Minibinder variants against the cell division protein BolA

The surface that the binder covered on BolA from Anaplasmataceae combined one face of a helix, a strand and several loops, with a mix of hydrophobic, polar and charged side chains. All structures and binding effects described here were predicted by computation, and none was measured in a laboratory.

Target sequence: MTVTQSQLELLIRDAFPEAEITITSLVNDDNHYSIKVISNRFQGKSKLEQHRMIYKILDGLNIHAIQIQTGCK

Starting binder sequence: SEAAVAARRDAIIEIVYEIFDDVEELVSGSPKLFKEAKAVTKKSRDKMRVQAKKIKKAAKKSKKAVNKEFKKLQKLIQKIIAKLGKIIEKFSNQ

Here is the predicted structure of the unmutated complex.
Amino acid sequence: MTVTQSQLELLIRDAFPEAEITITSLVNDDNHYSIKVISNRFQGKSKLEQHRMIYKILDGLNIHAIQIQTGCK
Amino acid sequence: SEAAVAARRDAIIEIVYEIFDDVEELVSGSPKLFKEAKAVTKKSRDKMRVQAKKIKKAAKKSKKAVNKEFKKLQKLIQKIIAKLGKIIEKFSNQ
Repeated sequence: MTVTQSQLELLIRDAFPEAEITITSLVNDDNHYSIKVISNRFQGKSKLEQHRMIYKILDGLNIHAIQIQTGCK
Repeated sequence: SEAAVAARRDAIIEIVYEIFDDVEELVSGSPKLFKEAKAVTKKSRDKMRVQAKKIKKAAKKSKKAVNKEFKKLQKLIQKIIAKLGKIIEKFSNQ
């Protein structure tokens, strides 16, 4: 079960409608992605909580490796 | 290339280490939870070092071996994040 970049973006956008979302495929050979999410919903949350929110969205997806960056407006 | 693999590995690990430091600082007001967090992060750093070495070895073998070891690193990080999340929940509920 392979997730496309477009499907990944839609899932994140659904959870963070107002966010700045950048998704980059890191290599041409598999499902390695770099994800950057900038959202006001991260205001007042620790980096752990921000990353945990992203991982919950990705739970159950067949993604091999993700570099995750989070930030607040 | 081996340099590209090392850069990806280090970028992922560095972000996770920053999270470890933030969690320890966040719960530092509770000596019990601080001790629990330090135990988890210490063990997690050791596991991540082992996995980083496996990625380095895989980079000398094949692209398929590299992908397999990165998948293991990702799963390890997810487990660590879940454990630290439980500690934060305990802190917030006290």

The binder met this surface with its first and third helices. Each variant was made from, and compared with, the parent, meaning the best design up to that point. All edited positions belong to the binder.

Variant 1. The edits were I to R at position 15 in helix 1 and K to E at position 71 in helix 3. I15 had rested against target H51, and K71 against target H64. Predicted binding was reduced, and no reliable complex emerged. Either placing a charge at a hydrophobic contact or reversing the charge beside H64 could have been responsible.

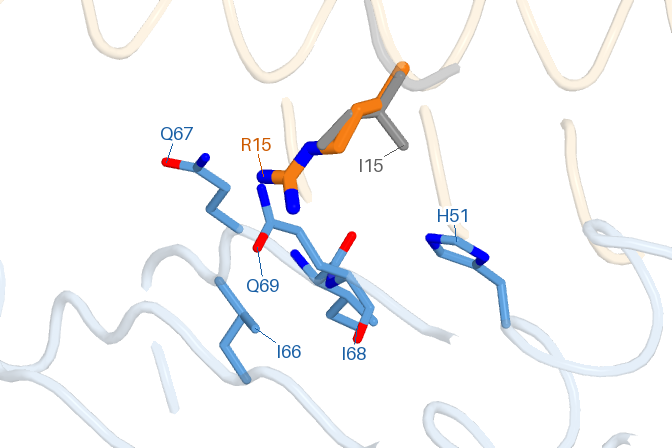
I to R at position 15, overlaid on the parent's pose, with the old side chain gray, the new one orange and target H51, I66, Q67, I68 and Q69 blue. Only one of the repeated predictions is pictured each time, with dashes for its possible hydrogen bonds; the text follows the consensus of the predictions, so the two can differ.

Variant 2. E to V at position 18 replaced a helix 1 glutamate that formed a salt bridge with target K47. The calculation disfavored the edit and left the binder's placement uncertain. Valine cannot pair with a lysine's charge, which was the likely cost.

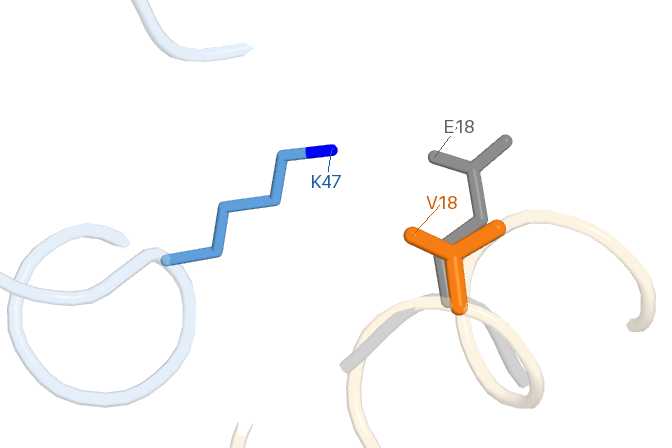
E to V at position 18 beside target K47, on the parent's pose.

Variant 3. L to I at position 84 altered a helix 3 residue that lay against target L48. The variant underperformed in silico. Its contacts could not be established, but isoleucine branches closer to the backbone than leucine and may have suited the helix or the contact less well.

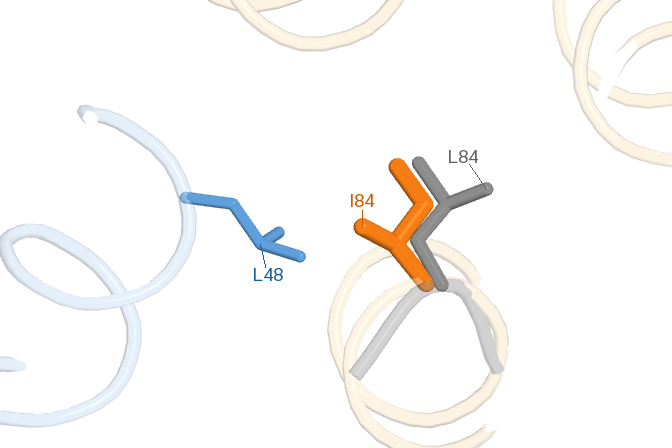
L to I at position 84 with target L48, on the parent's pose.

Variant 4. Helix 1 received R to L at position 8 and I to V at position 12. R8 had touched target loop residue L26, and I12 target strand residue Q67. Predicted binding was reduced, with no dependable pose. Both replacements were shorter and perhaps reached the target less well.

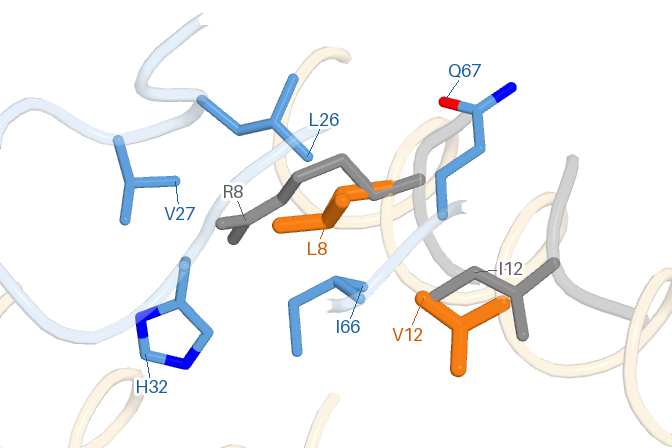
R to L at position 8 and I to V at position 12, with target L26, V27, H32, I66 and Q67.

Variant 5. K to E at position 71 was paired with Q to E at position 78, at helix 3 sites that contacted target H64 and Y55, respectively. The pair was disfavored by the calculation and could not be placed with confidence. Carboxylates are costly to shield from water, a possible problem at either site.

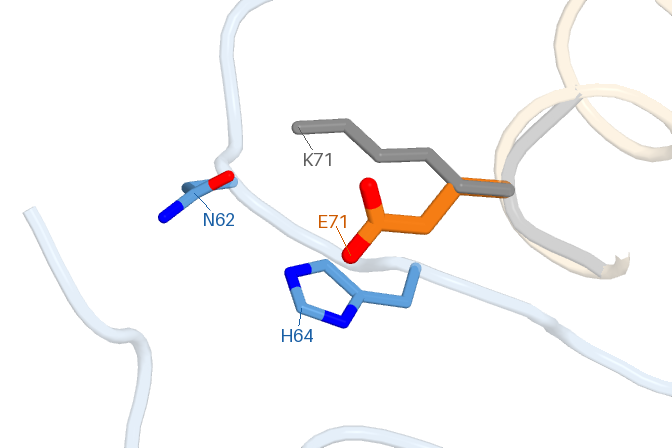
K to E at position 71 near target N62 and H64, on the parent's pose.

Variant 6. K to R at position 86 changed a helix 3 lysine that only grazed target R52. This variant underperformed the parent in silico and gave no trustworthy complex. The charge was preserved, and so marginal a contact did not explain the result.

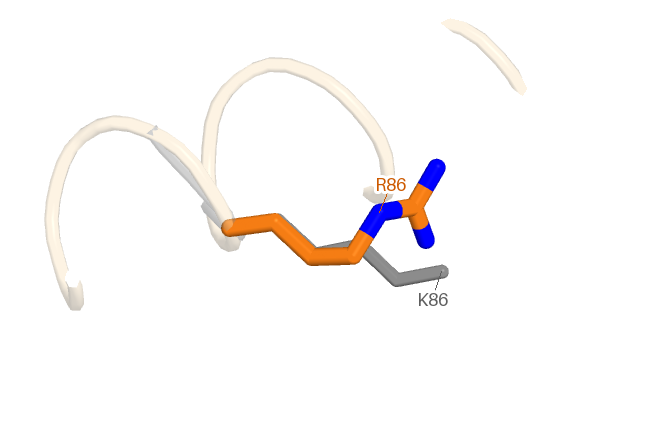
K to R at position 86 on the parent's pose, with no target residue close enough to draw.

Variant 7. I to E at position 88 put an acid late in helix 3, where isoleucine had leaned on target L48. Predicted binding was greatly improved. E88 kept the L48 contact and added a hydrogen bond to target loop residue S46. Its methylene groups probably preserved the packing while its carboxylate supplied a polar anchor that isoleucine could not. This variant became the parent.

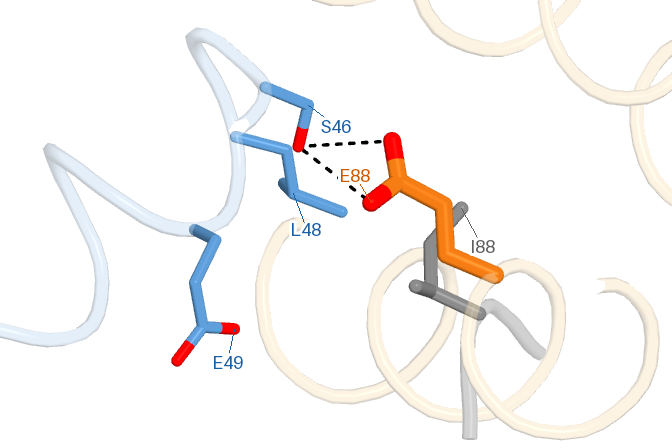
I to E at position 88 with target S46, L48 and E49.

Variant 8. I to R at position 81 replaced a helix 3 residue nestled among target L48, R52 and Y55. The calculation strongly disfavored it, and no clear binding mode remained. Arginine would have brought a positive charge into a largely nonpolar contact next to R52, a plausible source of the loss.

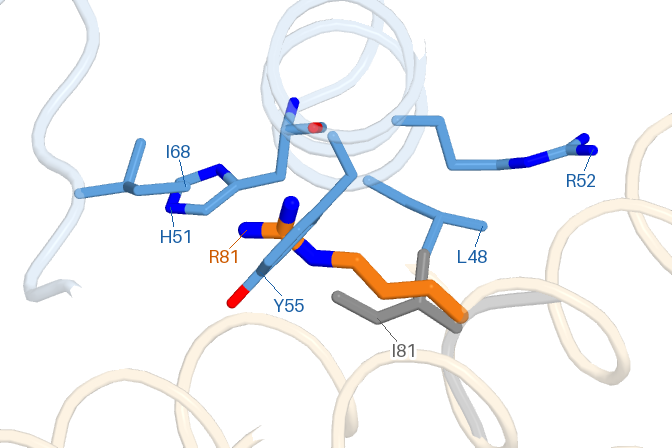
I to R at position 81 among target L48, H51, R52, Y55 and I68, on the parent's pose.

Variant 9. I to T at position 19 altered a helix 1 side chain that packed against target K47, L48 and H51. Predicted binding was sharply reduced, and the pose became uncertain. Smaller and more polar, threonine probably covered this patch poorly.

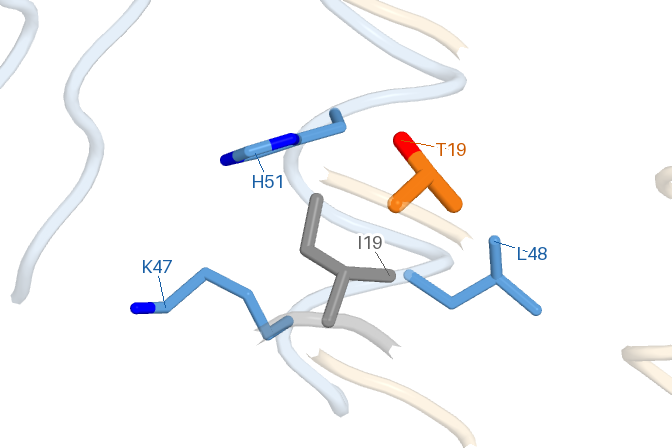
I to T at position 19 with target K47, L48 and H51.

Variant 10. I to R at position 19 came with D to A at position 22, also in helix 1. I19 had contacted target K47, L48 and H51, whereas D22 only brushed K47. The variant underperformed by a wide margin in silico, without a reliable complex. Repulsion between the arginine and K47 was plausible, although losing the aspartate may also have mattered.

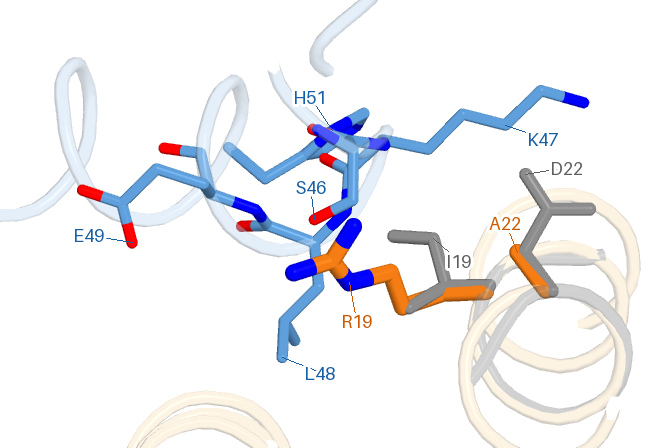
I to R at position 19 and D to A at position 22 near target K47, L48 and H51, on the parent's pose.

Variant 11. E to V at position 18, the salt-bridge partner of target K47, was now made in the parent carrying E88. Predicted binding was greatly reduced, and the binder had no well-defined placement. The hydrogen bond to target S46 apparently could not compensate for the missing charge pair.

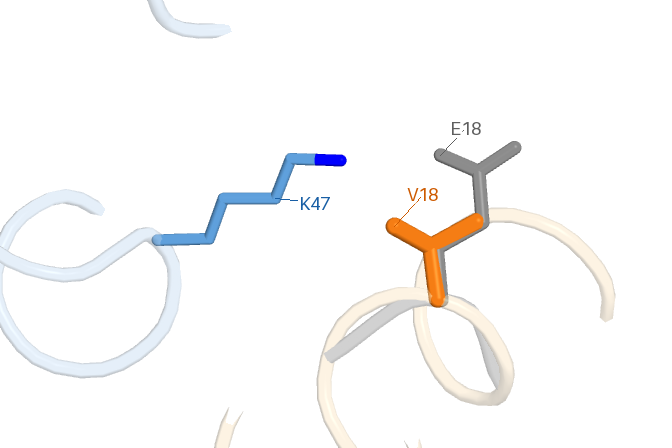
E to V at position 18 with target K47, on the parent's pose.

Variant 12. The edits were Q to M at position 78 and E to N at position 88. Q78 had lain against target Y55, while E88 touched target L48 and hydrogen-bonded to S46. The calculation disfavored the combination. M78 contacted target Y55 and D59, and N88 kept L48 but lost the hydrogen bond. Asparagine may have been too short to reach S46, though its effect was not separated from that of methionine.

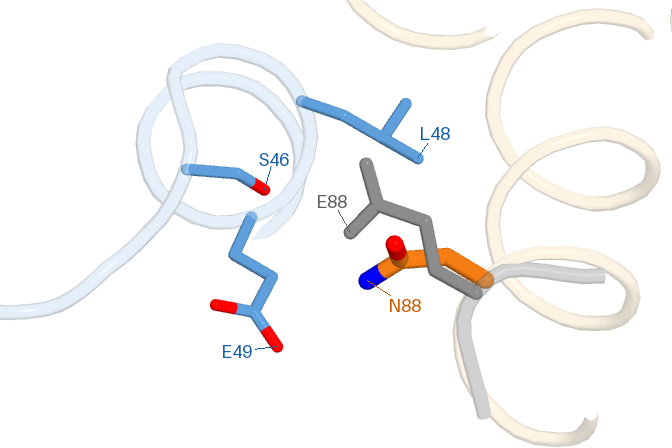
E to N at position 88 with target S46, L48 and E49.

Variant 13. Helix 3 received F to V at position 70 and A to W at position 82. F70 had rested on target H32 and A65, and A82 had scarcely reached target R52. Predicted binding was much reduced. V70 touched target H64 instead, and W82 still only skimmed R52. Binder R8 and I15 also lost their respective contacts with target H32 and H51, suggesting that the edits had shifted the wider interface.

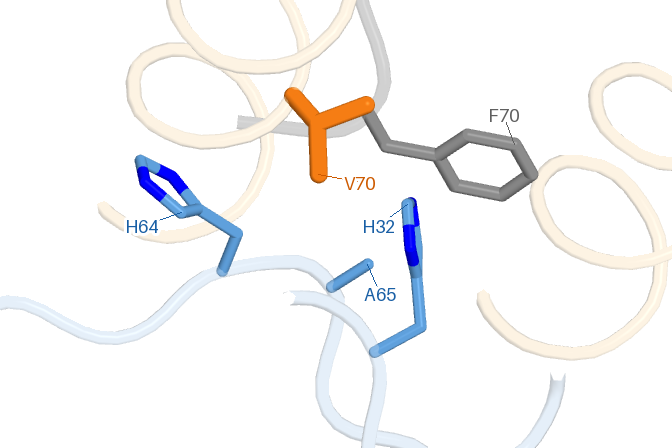
F to V at position 70 with target H32, H64 and A65.

Variant 14. I to F at position 19 was combined with L to A at position 84. Both old residues had touched target L48, and I19 also met target K47 and H51. The pair was heavily disfavored by the calculation, with no credible pose. Crowding on one side of L48, a gap on the other, or both could have spoiled the fit.

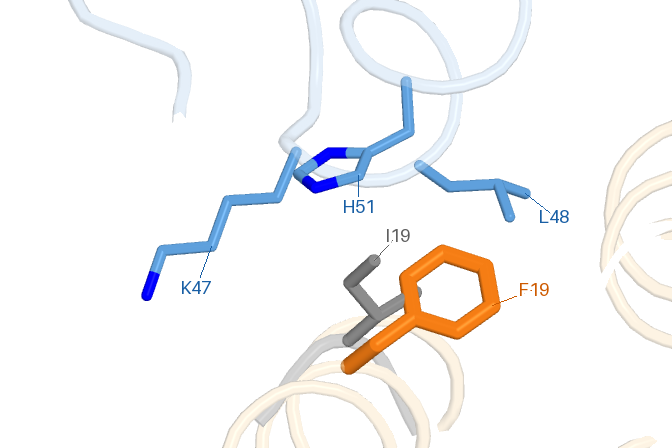
I to F at position 19 with target K47, L48 and H51, on the parent's pose.

Variant 15. F to R at position 70 accompanied Q to L at position 78. F70 had contacted target H32 and A65, and Q78 target Y55. In silico the variant underperformed badly, and its contacts were unresolved. Exchanging a packed ring for a charged side chain was a possible cause, but the leucine could not be ruled out.

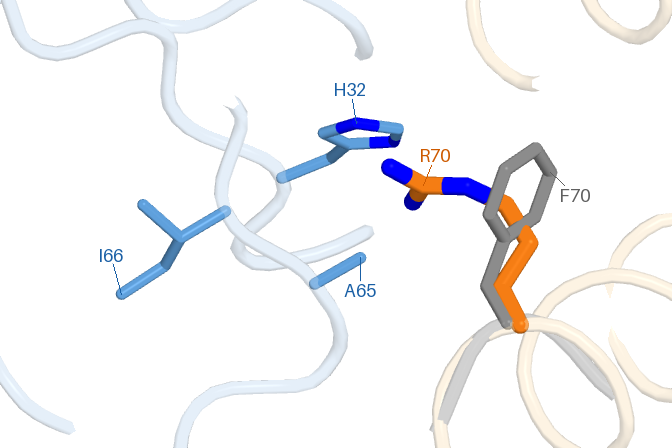
F to R at position 70 near target H32, A65 and I66, on the parent's pose.

Variant 16. Helix 3 took G to E at position 85 and E to V at position 88. G85 had made glancing contact with target L48 and R52, while E88 touched L48 and bonded to target S46. Predicted binding was severely reduced, leaving no dependable complex. Valine's side chain could not supply that hydrogen bond, and glutamate may have lacked room at position 85.

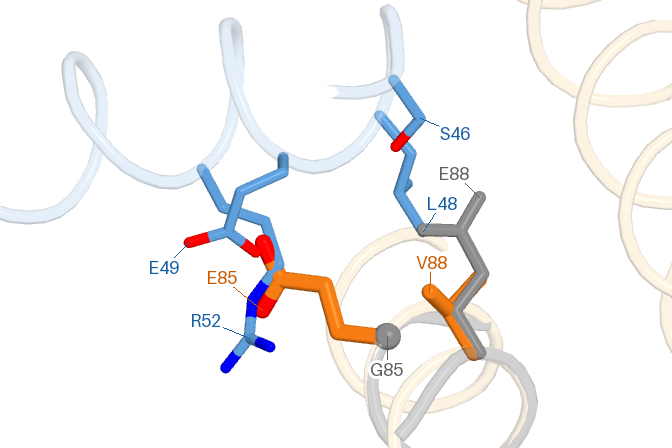
E to V at position 88 and G to E at position 85 with target S46, L48, E49 and R52, on the parent's pose.

Variant 17. The edits were Q to V at position 78 and I to F at position 81. Q78 had touched target Y55, and I81 target L48, R52 and Y55. This variant far outperformed the parent in silico. Both new residues kept the same partners. Elsewhere, binder I12 gained contact with target A65, binder I15 moved from target H51 to Q67, and binder N67 formed a hydrogen bond to target H32. The salt bridge from binder E89 to target R52 was lost. A broad ring and a nonpolar neighbor may have covered the target helix better, though neither edit could be credited alone. Both were carried into the new parent.

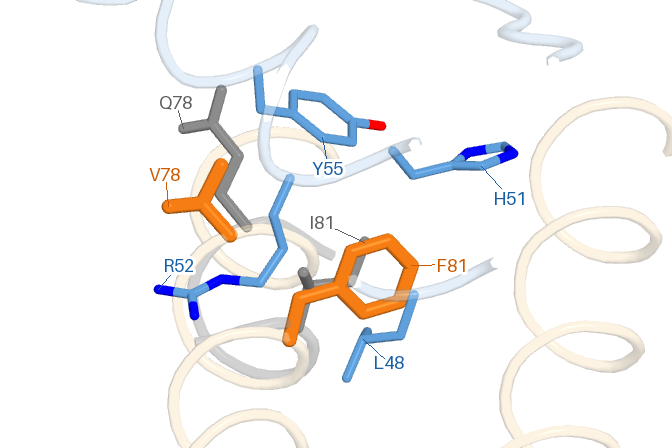
I to F at position 81 and Q to V at position 78 with target L48, H51, R52 and Y55.

Variant 18. D to Y at position 22 replaced an aspartate in marginal contact with target K47. The edit was strongly disfavored by the calculation, and the pose was uncertain. The slight original contact did not explain this, although losing a negative charge near K47 or adding a bulky ring might have contributed.

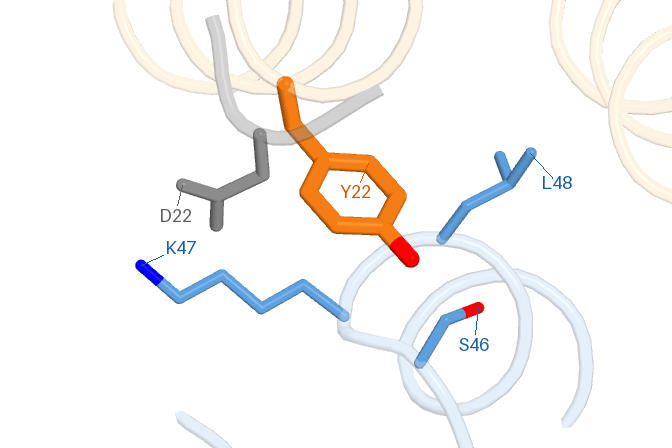
D to Y at position 22 near target S46, K47 and L48, on the parent's pose.

The best design was variant 17, which differed from the start by Q to V at position 78, I to F at position 81 and I to E at position 88. Its predicted binding was greatly improved over the start, and its interface was modelled with confidence.

Final binder sequence: SEAAVAARRDAIIEIVYEIFDDVEELVSGSPKLFKEAKAVTKKSRDKMRVQAKKIKKAAKKSKKAVNKEFKKLQKLIVKIFAKLGKIEEKFSNQ

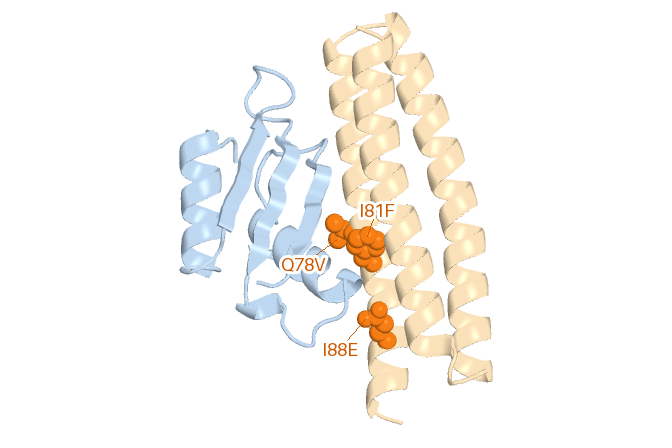
The final complex, with the target pale blue, the binder pale orange and side chains that differ from the start as orange spheres.

Overall, the predictions favored nonpolar cover over target L48 and Y55, with polar anchors around it. Binder I19, V23, F81 and L84 gathered on L48, while binder I77, V78 and F81 met Y55. Binder A11, I12 and I15 lay along the target strand at Q67, and binder F70 and K71 met the target loop at H64. The clearest single gain came from glutamate at position 88, which hydrogen-bonded to target S46. Binder N67 and Q74 added hydrogen bonds to target H32 and the backbone of target I63, respectively.

The calculations also favored keeping acids at binder positions 18 and 22 near target K47, leucine over isoleucine at 84, and lysine over arginine at 86. They disfavored a small polar residue at 19 and arginine at 81. Replacing binder F70, K71 or E88 also looked best avoided, although that evidence came only from paired edits.